Shaping an antibody against a DUF4174 domain

A phenylalanine in a surface loop, met by the antibody's light chain, marks this site on a DUF4174 domain-containing protein from Flavobacteriaceae. All structures and outcomes here come from a structural model: they are plausible predictions, not measurements.

Target: MGIGTMNSQAQSLGTLKWQNRIIILMDAAGDTQVRNAQLAAFKAVESELQERDLLIFCYNGRQLLNQDLTLSSYKIFGVDELSFQGVILLGKDGGVKLKEPFPVAPQRIFTLIDGMPMRRAELKRSGKH

Starting antibody Fv: VH: EVQLQQSGAELVKPGASVKLSCTASGFTFTSYITHWVKQRPEQGLEWIGRINPKSGETKYDPKFQGKATITADTSSNSAYLQLSSLTSEDTAVYYCSRFRPFIGPAYWGQGTLVTVSA VL: DIQMTQSPSSLSASLGGKVTITCKASQDIDTGLAWYQHKPGKGPRLLIHYASELEPGIPSRFSGSGSGRDYSFSISNLEPEDIATYYCLQVYQLLTFGGGTKLEIK

Co-folded model of the target and the binder:
Amino acid sequence: MGIGTMNSQAQSLGTLKWQNRIIILMDAAGDTQVRNAQLAAFKAVESELQERDLLIFCYNGRQLLNQDLTLSSYKIFGVDELSFQGVILLGKDGGVKLKEPFPVAPQRIFTLIDGMPMRRAELKRSGKH
Amino acid sequence: EVQLQQSGAELVKPGASVKLSCTASGFTFTSYITHWVKQRPEQGLEWIGRINPKSGETKYDPKFQGKATITADTSSNSAYLQLSSLTSEDTAVYYCSRFRPFIGPAYWGQGTLVTVSA
Amino acid sequence: DIQMTQSPSSLSASLGGKVTITCKASQDIDTGLAWYQHKPGKGPRLLIHYASELEPGIPSRFSGSGSGRDYSFSISNLEPEDIATYYCLQVYQLLTFGGGTKLEIK
Repeated sequence: MGIGTMNSQAQSLGTLKWQNRIIILMDAAGDTQVRNAQLAAFKAVESELQERDLLIFCYNGRQLLNQDLTLSSYKIFGVDELSFQGVILLGKDGGVKLKEPFPVAPQRIFTLIDGMPMRRAELKRSGKH
Repeated sequence: EVQLQQSGAELVKPGASVKLSCTASGFTFTSYITHWVKQRPEQGLEWIGRINPKSGETKYDPKFQGKATITADTSSNSAYLQLSSLTSEDTAVYYCSRFRPFIGPAYWGQGTLVTVSA
Repeated sequence: DIQMTQSPSSLSASLGGKVTITCKASQDIDTGLAWYQHKPGKGPRLLIHYASELEPGIPSRFSGSGSGRDYSFSISNLEPEDIATYYCLQVYQLLTFGGGTKLEIK
């Protein structure tokens, strides 16, 4: 018993600042086929996502969904029901680093991140170039 | 740089209509909702409504349905607020605003004063 | 529709003092709340979003807290430039401003 009473505290995405980079697949009342193709492209490179502390969420115009398309315990506010259908990348500082229409190649995201000062410092600490 | 430039002050008679403009620059106008806000000294700030410039879809606070009409012209990167059947209660400063994504209204026009006077 | 009840409507306080303003939502808004400073002749200035997250460049003497329906905003070490009207705004579902609080420093 408890399916309808999951005790998950609602949290803003801001609680992930300084821990994770965030990809949001924006799909407000859009073509889920295109969104799902984009999501599949990211799922195919899971280890590259994890190396960069990337989390993936989907926004369906009403709610934030986890990567597996279940309702997220994280919430976003100030979403203006944008007509934009595409990828938003948030840095660890919470700032928007990329906003591009679908499709976006995962390598585009990784190249962008790898050029950032914080990412270069992370790589130096781990002994990776 | 994000900018919202509003039309100049209006002096209008009761019963008339007025149309205010808000012209966007420094961002893709069709990618962002435009909001309108009313400011009266004694009543503070009130959200009027919003428009999606790409689709033309609008939403209004119930207090402004029938009073306010929000439109957009994508060719001029402009949103408009029309106020009808003006009364002294419509004397106010009117702001347009755009969200900072995931935050809320963060970019504001300079405001347009509307004075309704016999 | 979500209604926001802001208290008090006006405040008078001394320089260096502390004031607290509250907003109560008619329903749970899950920290979807922002605080604004408004001075005559200018558009509102965003101070805090998500109930407690301070905007870049805003002094740490401004703070916000709360959850559910109940939210607070405080200014400590009051300075003359803090004379303004302050508003909460719920951004959970559409937009609703609180009634505002006029702050005077005496």

H: and L: mark heavy- and light-chain residues, target residues have no prefix, and numbering is sequential along each chain. Initially L:Asp30, L:Tyr50 and L:Tyr92 surround that phenylalanine, Phe77. The heavy chain holds Asp80 and sets H:Phe102 against Ile24, Ile76, Val79 and Ile88. Each step starts from, and is compared with, the best design so far.

1. The mutations are H:Pro101 to Thr, H:Ile103 to Ala and L:Tyr92 to Asp. The proline has no steady partner, the isoleucine grazes Phe77 and Gly78, and the tyrosine rests on Phe77. Predicted binding is stronger, and all three are kept. The pose shifts: H:Thr101 hydrogen-bonds to Glu81 and Lys99, L:Asp92 pairs with Lys75, and H:Ser31 bonds to Leu82 and Ser83. These polar gains may outweigh losses such as H:Arg50's salt bridge to Asp80.

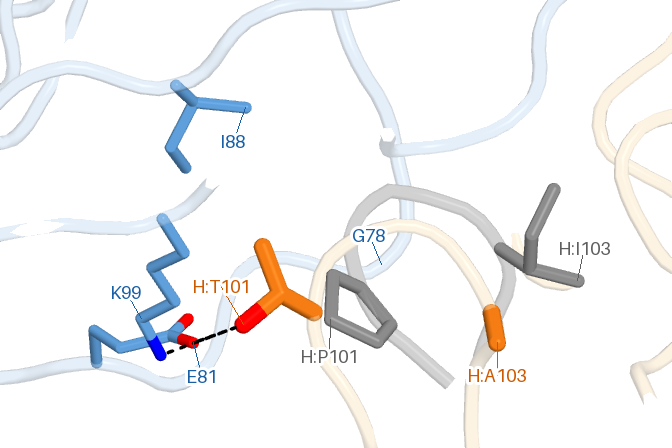
H:Pro101 to Thr and H:Ile103 to Ala (old gray, new orange), with target Gly78, Glu81 and Lys99 in blue. These views use one predicted model apiece and draw its polar contacts as dashes; only those that persist from model to model count as bonds in the text.

2. H:Thr101 to Met, L:Tyr50 to Arg and L:Asp92 to Ser replace partners of Glu81, Lys99, Phe77 and Lys75. The variant comes out behind in the prediction. Methionine lies against Glu81 and Ile88, arginine bonds to Gly94's backbone, and serine hardly reaches the target. Lost polar bonds and less cover for Phe77 are plausible causes.

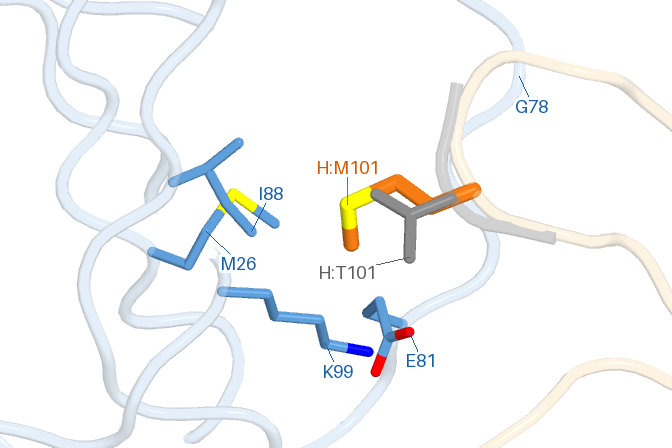
H:Thr101 to Met beside Glu81, Ile88 and Lys99.

3. H:Ile33 to Glu and H:His35 to Ala alter residues touching Asp80, while H:Thr101 to Trp alters the partner of Glu81 and Lys99. Predicted binding is much weaker, and no reliable pose emerges. A carboxylate near Asp80 may be repelled, and tryptophan may not fit.

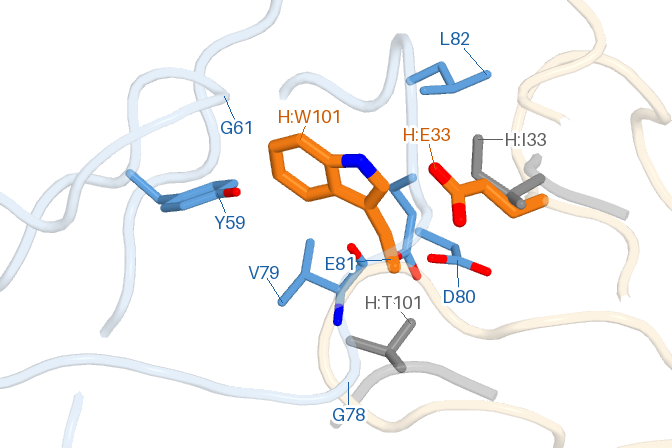
H:Thr101 to Trp and H:Ile33 to Glu, laid onto the earlier pose near Asp80, Glu81 and Leu82.

4. L:Glu53 to Leu and the reversion L:Asp92 to Tyr change residues salt-bridged to Lys17 and Lys75, respectively. This design is predicted to bind more tightly, and both mutations carry forward. Leucine lies against Asp93 and Gly94, and tyrosine against Lys75 and Phe77. Packing seems worth more here than the charge pairs, though neither mutation is tested alone.

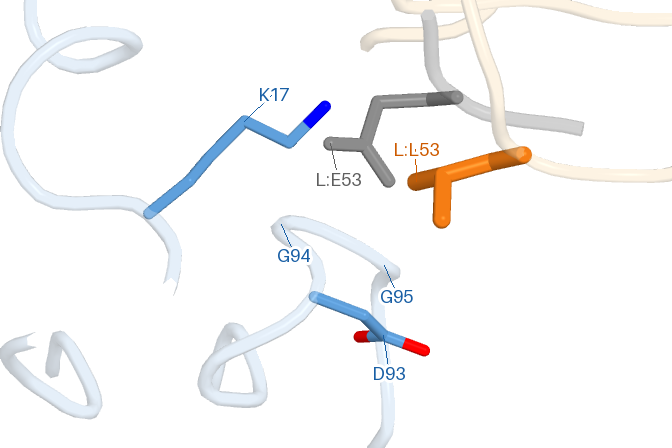
L:Glu53 to Leu beside Lys17, Asp93 and Gly94.

5. Next come H:Ser31 to Thr, H:Arg50 to Lys and L:Gly32 to Val. The serine bonds to Leu82 and Ser83, the arginine grazes Asp80, and the glycine grazes Phe77. Predicted binding is essentially unchanged, and none is kept. Threonine retains only the backbone bond to Leu82, while valine meets Phe77 as L:Tyr50 leaves it, so gains and losses may cancel.

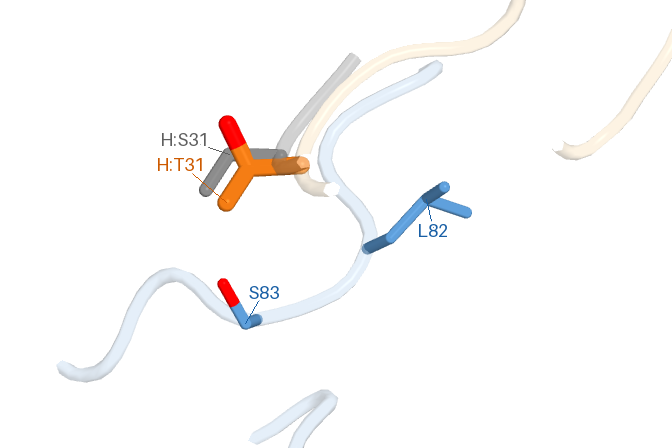
H:Ser31 to Thr with Leu82 and Ser83.

6. H:Arg50 to Gln, H:Asn52 to Leu and L:Tyr50 to Asn arrive together. The arginine skims Asp80, the asparagine touches Leu82, and the tyrosine contacts Gly14, Lys17, Phe77 and Gly94. Predicted binding is greatly reduced. Without a dependable pose, losing the well-connected tyrosine is only a suspected cause.

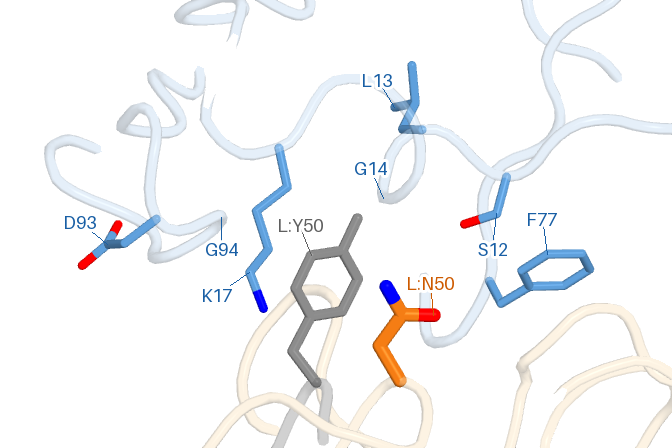
L:Tyr50 to Asn among Gly14, Lys17, Phe77 and Gly94.

7. H:Thr30 to Ile and H:Arg100 to Ser change residues that brush Leu82 and Gly78, while L:Ser52 to Glu changes a hydrogen-bond partner of Lys17. The variant is predicted to bind more weakly. Glutamate gains a salt bridge to Lys17 and the others remain marginal, so the contacts do not explain this.

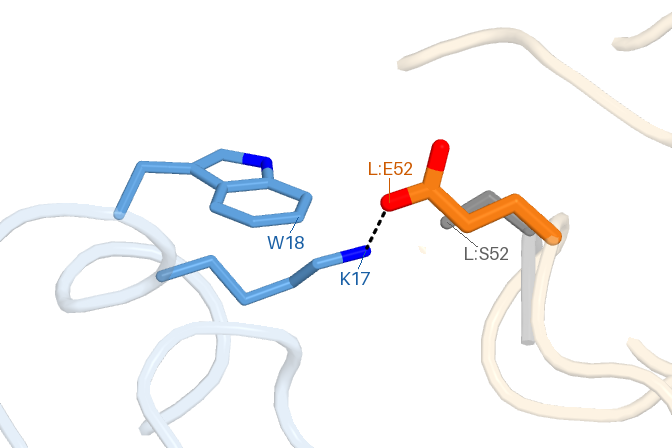
L:Ser52 to Glu near Lys17 and Trp18.

8. L:Tyr50 to Asn is now paired with L:Leu53 to Phe. The tyrosine spans Lys17, Phe77 and Gly94, and the leucine touches Asp93 and Gly94. Predicted binding is weaker. Phenylalanine adds contact with Lys17, but asparagine only skims Ser12 and Gly14, probably being too short to replace the ring.

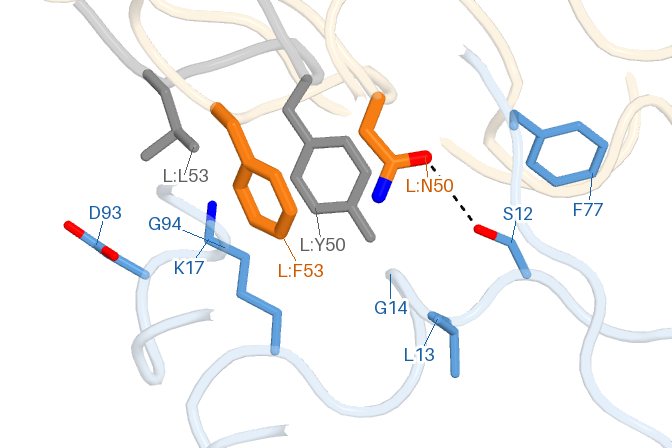
L:Tyr50 to Asn and L:Leu53 to Phe around Lys17, Phe77 and Gly94.

9. This step combines H:Phe99 to Leu, H:Phe102 to Tyr and L:Leu53 to Tyr. The first covers Gly78 and Asp80, the second occupies the hydrophobic patch around Ile24, and the third meets Asp93 and Gly94. The design comes out far behind in the prediction, with no trustworthy pose. Burying a hydroxyl among aliphatic side chains could be costly, though the other mutations may contribute.

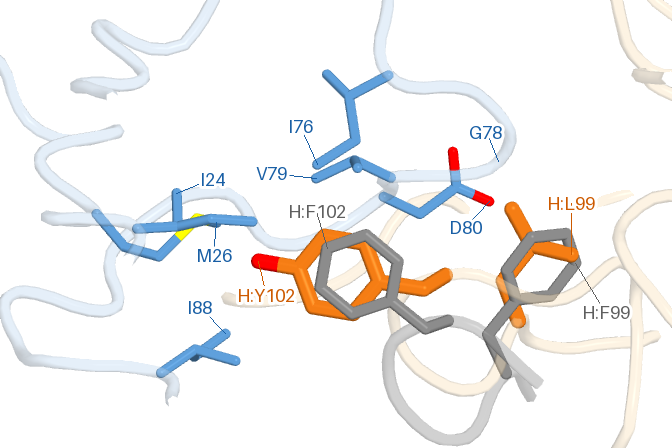
H:Phe102 to Tyr and H:Phe99 to Leu with Ile24, Ile76, Val79, Asp80 and Ile88.

10. L:Tyr50 to Phe changes a residue hydrogen-bonded to Gly14's backbone, and L:Leu53 to Phe enlarges the neighbor of Asp93 and Gly94. Predicted binding is reduced. L:Phe50 touches only Phe77, and L:Phe53 only Asp93. The hydroxyl may help position the ring, or the bulkier neighbor may displace it.

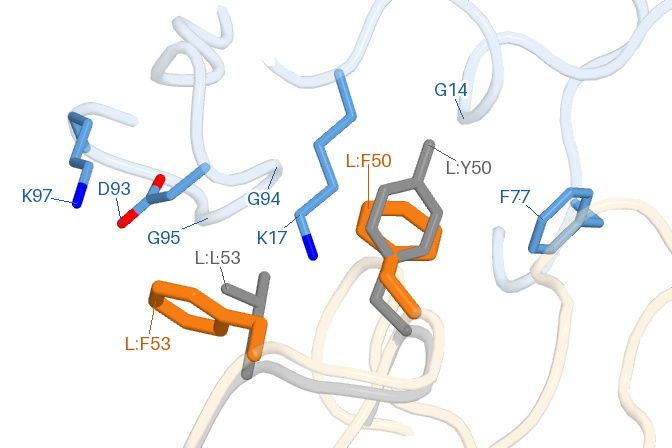
L:Tyr50 to Phe and L:Leu53 to Phe near Gly14, Phe77 and Asp93.

11. H:Tyr32 to Gln replaces a ring that leans on and bonds to Glu81, alongside L:Leu53 to Phe at Asp93 and Gly94. The variant is predicted to bind far more weakly. Glutamine keeps the bond without the packing, phenylalanine meets Gly14, Lys17 and Gly94, and heavy-chain contacts with Ser83 and Val96 disappear. The tyrosine may brace that side, but its effect is not isolated.

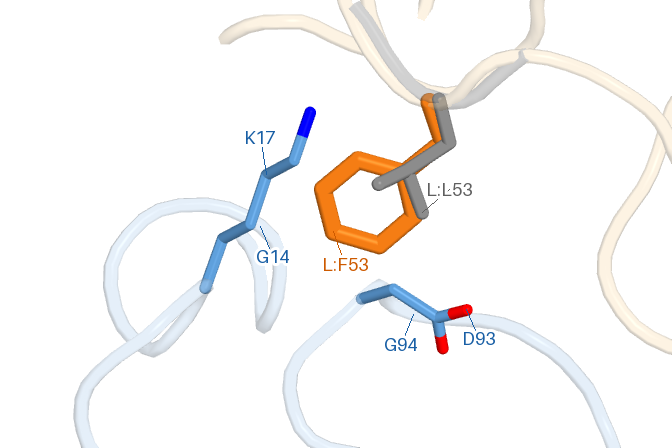
L:Leu53 to Phe near Gly14, Lys17 and Gly94, with the old binder laid onto the new pose.

12. H:Ile33 to Thr and H:Phe99 to Pro change residues that flank Asp80 and also touch Leu82 and Gly78, respectively. Predicted binding is much weaker. Threonine gains a hydrogen bond to Asp80 as H:His35 loses its own, and proline misses Gly78. Proline may also distort the loop carrying H:Phe102.

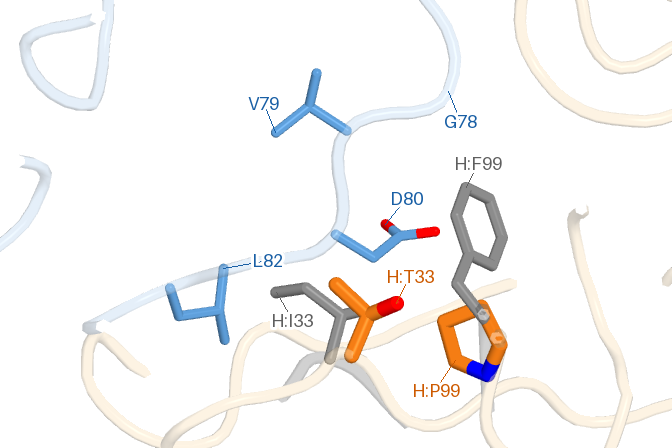
H:Ile33 to Thr and H:Phe99 to Pro with Gly78, Asp80 and Leu82.

13. L:Tyr92 to Trp enlarges the ring against Lys75 and Phe77. Predicted binding is about the same, so tyrosine stays. Tryptophan keeps both partners and reaches Ser12, while L:Asp30 loses its bond there. Either ring apparently serves.

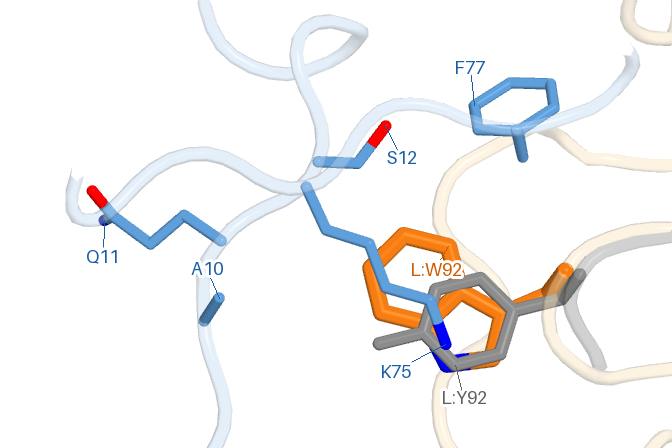
L:Tyr92 to Trp beside Ser12, Lys75 and Phe77.

14. L:Thr31 to Tyr changes a residue in faint contact with Gly14, Lys17 and Phe77. Predicted binding is greatly improved, and the mutation is kept. The ring lies against Gly14 and Lys17, and L:Asp30 now bonds to the backbone of Leu13 and Gly14. Glycine's lack of a side chain probably lets the ring sit close to this helix.

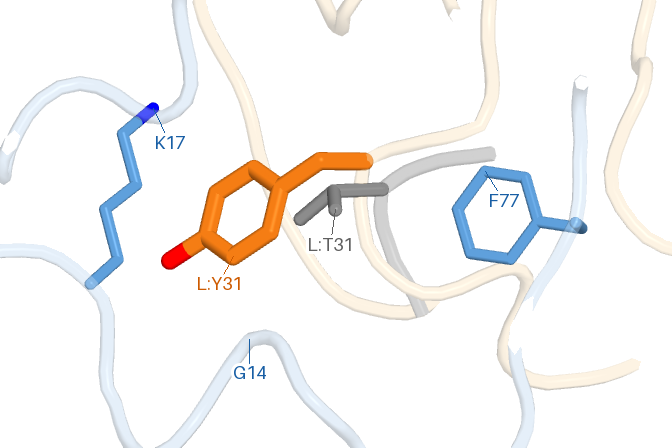
L:Thr31 to Tyr with Gly14, Lys17 and Phe77.

15. H:His35 to Asn shortens a hydrogen-bond partner of Asp80. Predicted binding is practically unchanged, and histidine remains. Asparagine makes no lasting contact, but H:Phe99's backbone bonds to Asp80, perhaps compensating.

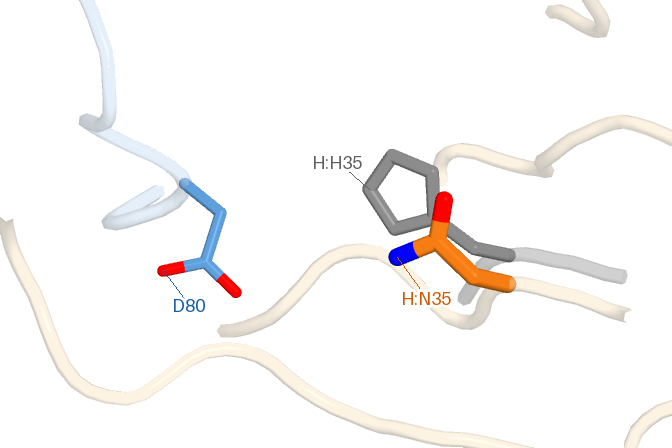
H:His35 to Asn near Asp80.

16. L:Tyr50 to Glu replaces the ring now resting on Lys17 and Gly94. The variant comes out far behind in the prediction. Glutamate merely brushes Gly14 and forms no salt bridge with Lys17, while L:Asp30 loses its bonds to Leu13 and Gly14. This spot appears to need packing that a charge cannot supply.

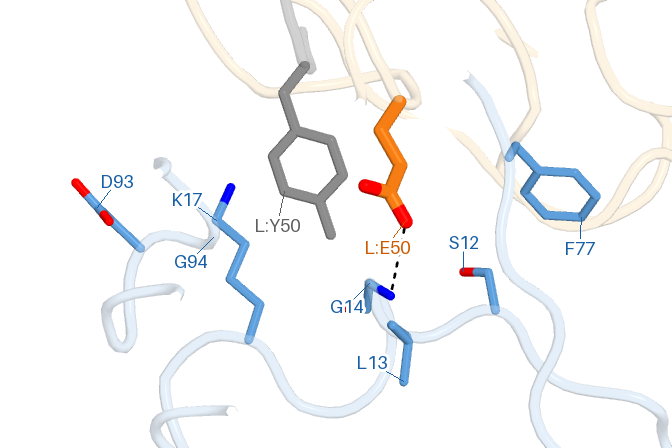
L:Tyr50 to Glu among Gly14, Lys17 and Gly94.

The best design overall comes from step 14 and is predicted to bind far more tightly than the start. It carries H:Pro101 to Thr, H:Ile103 to Ala, L:Thr31 to Tyr and L:Glu53 to Leu.

Final antibody Fv: VH: EVQLQQSGAELVKPGASVKLSCTASGFTFTSYITHWVKQRPEQGLEWIGRINPKSGETKYDPKFQGKATITADTSSNSAYLQLSSLTSEDTAVYYCSRFRTFAGPAYWGQGTLVTVSA VL: DIQMTQSPSSLSASLGGKVTITCKASQDIDYGLAWYQHKPGKGPRLLIHYASLLEPGIPSRFSGSGSGRDYSFSISNLEPEDIATYYCLQVYQLLTFGGGTKLEIK

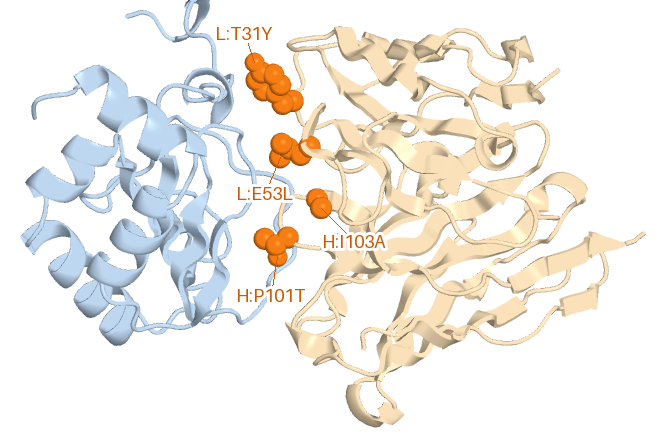
The final complex, target pale blue and binder pale orange, with side chains that differ from the start as orange spheres.

On the heavy chain, the predictions favor H:Phe102 against Ile24, Ile76, Val79, Ile88, Leu90 and Val96, with nonpolar H:Ile33 and H:Phe99 flanking Asp80 and hydroxyl-bearing H:Tyr32 and H:Thr101 bonding to Glu81. These preferences rest on combined mutations. H:His35, changed alone, tolerates asparagine.

On the light chain, they most clearly favor L:Tyr31 and L:Tyr50, which together cover Gly14, Lys17 and Gly94. They also support leucine at L:53 and tyrosine or tryptophan at L:92, beside Phe77. They argue against replacing L:Tyr50 and, less directly, against aromatic rings at L:53, removing the heavy chain's contacting rings, or adding polarity to the hydrophobic patch. A salt bridge to one of this site's lysines is no guarantee of stronger predicted binding.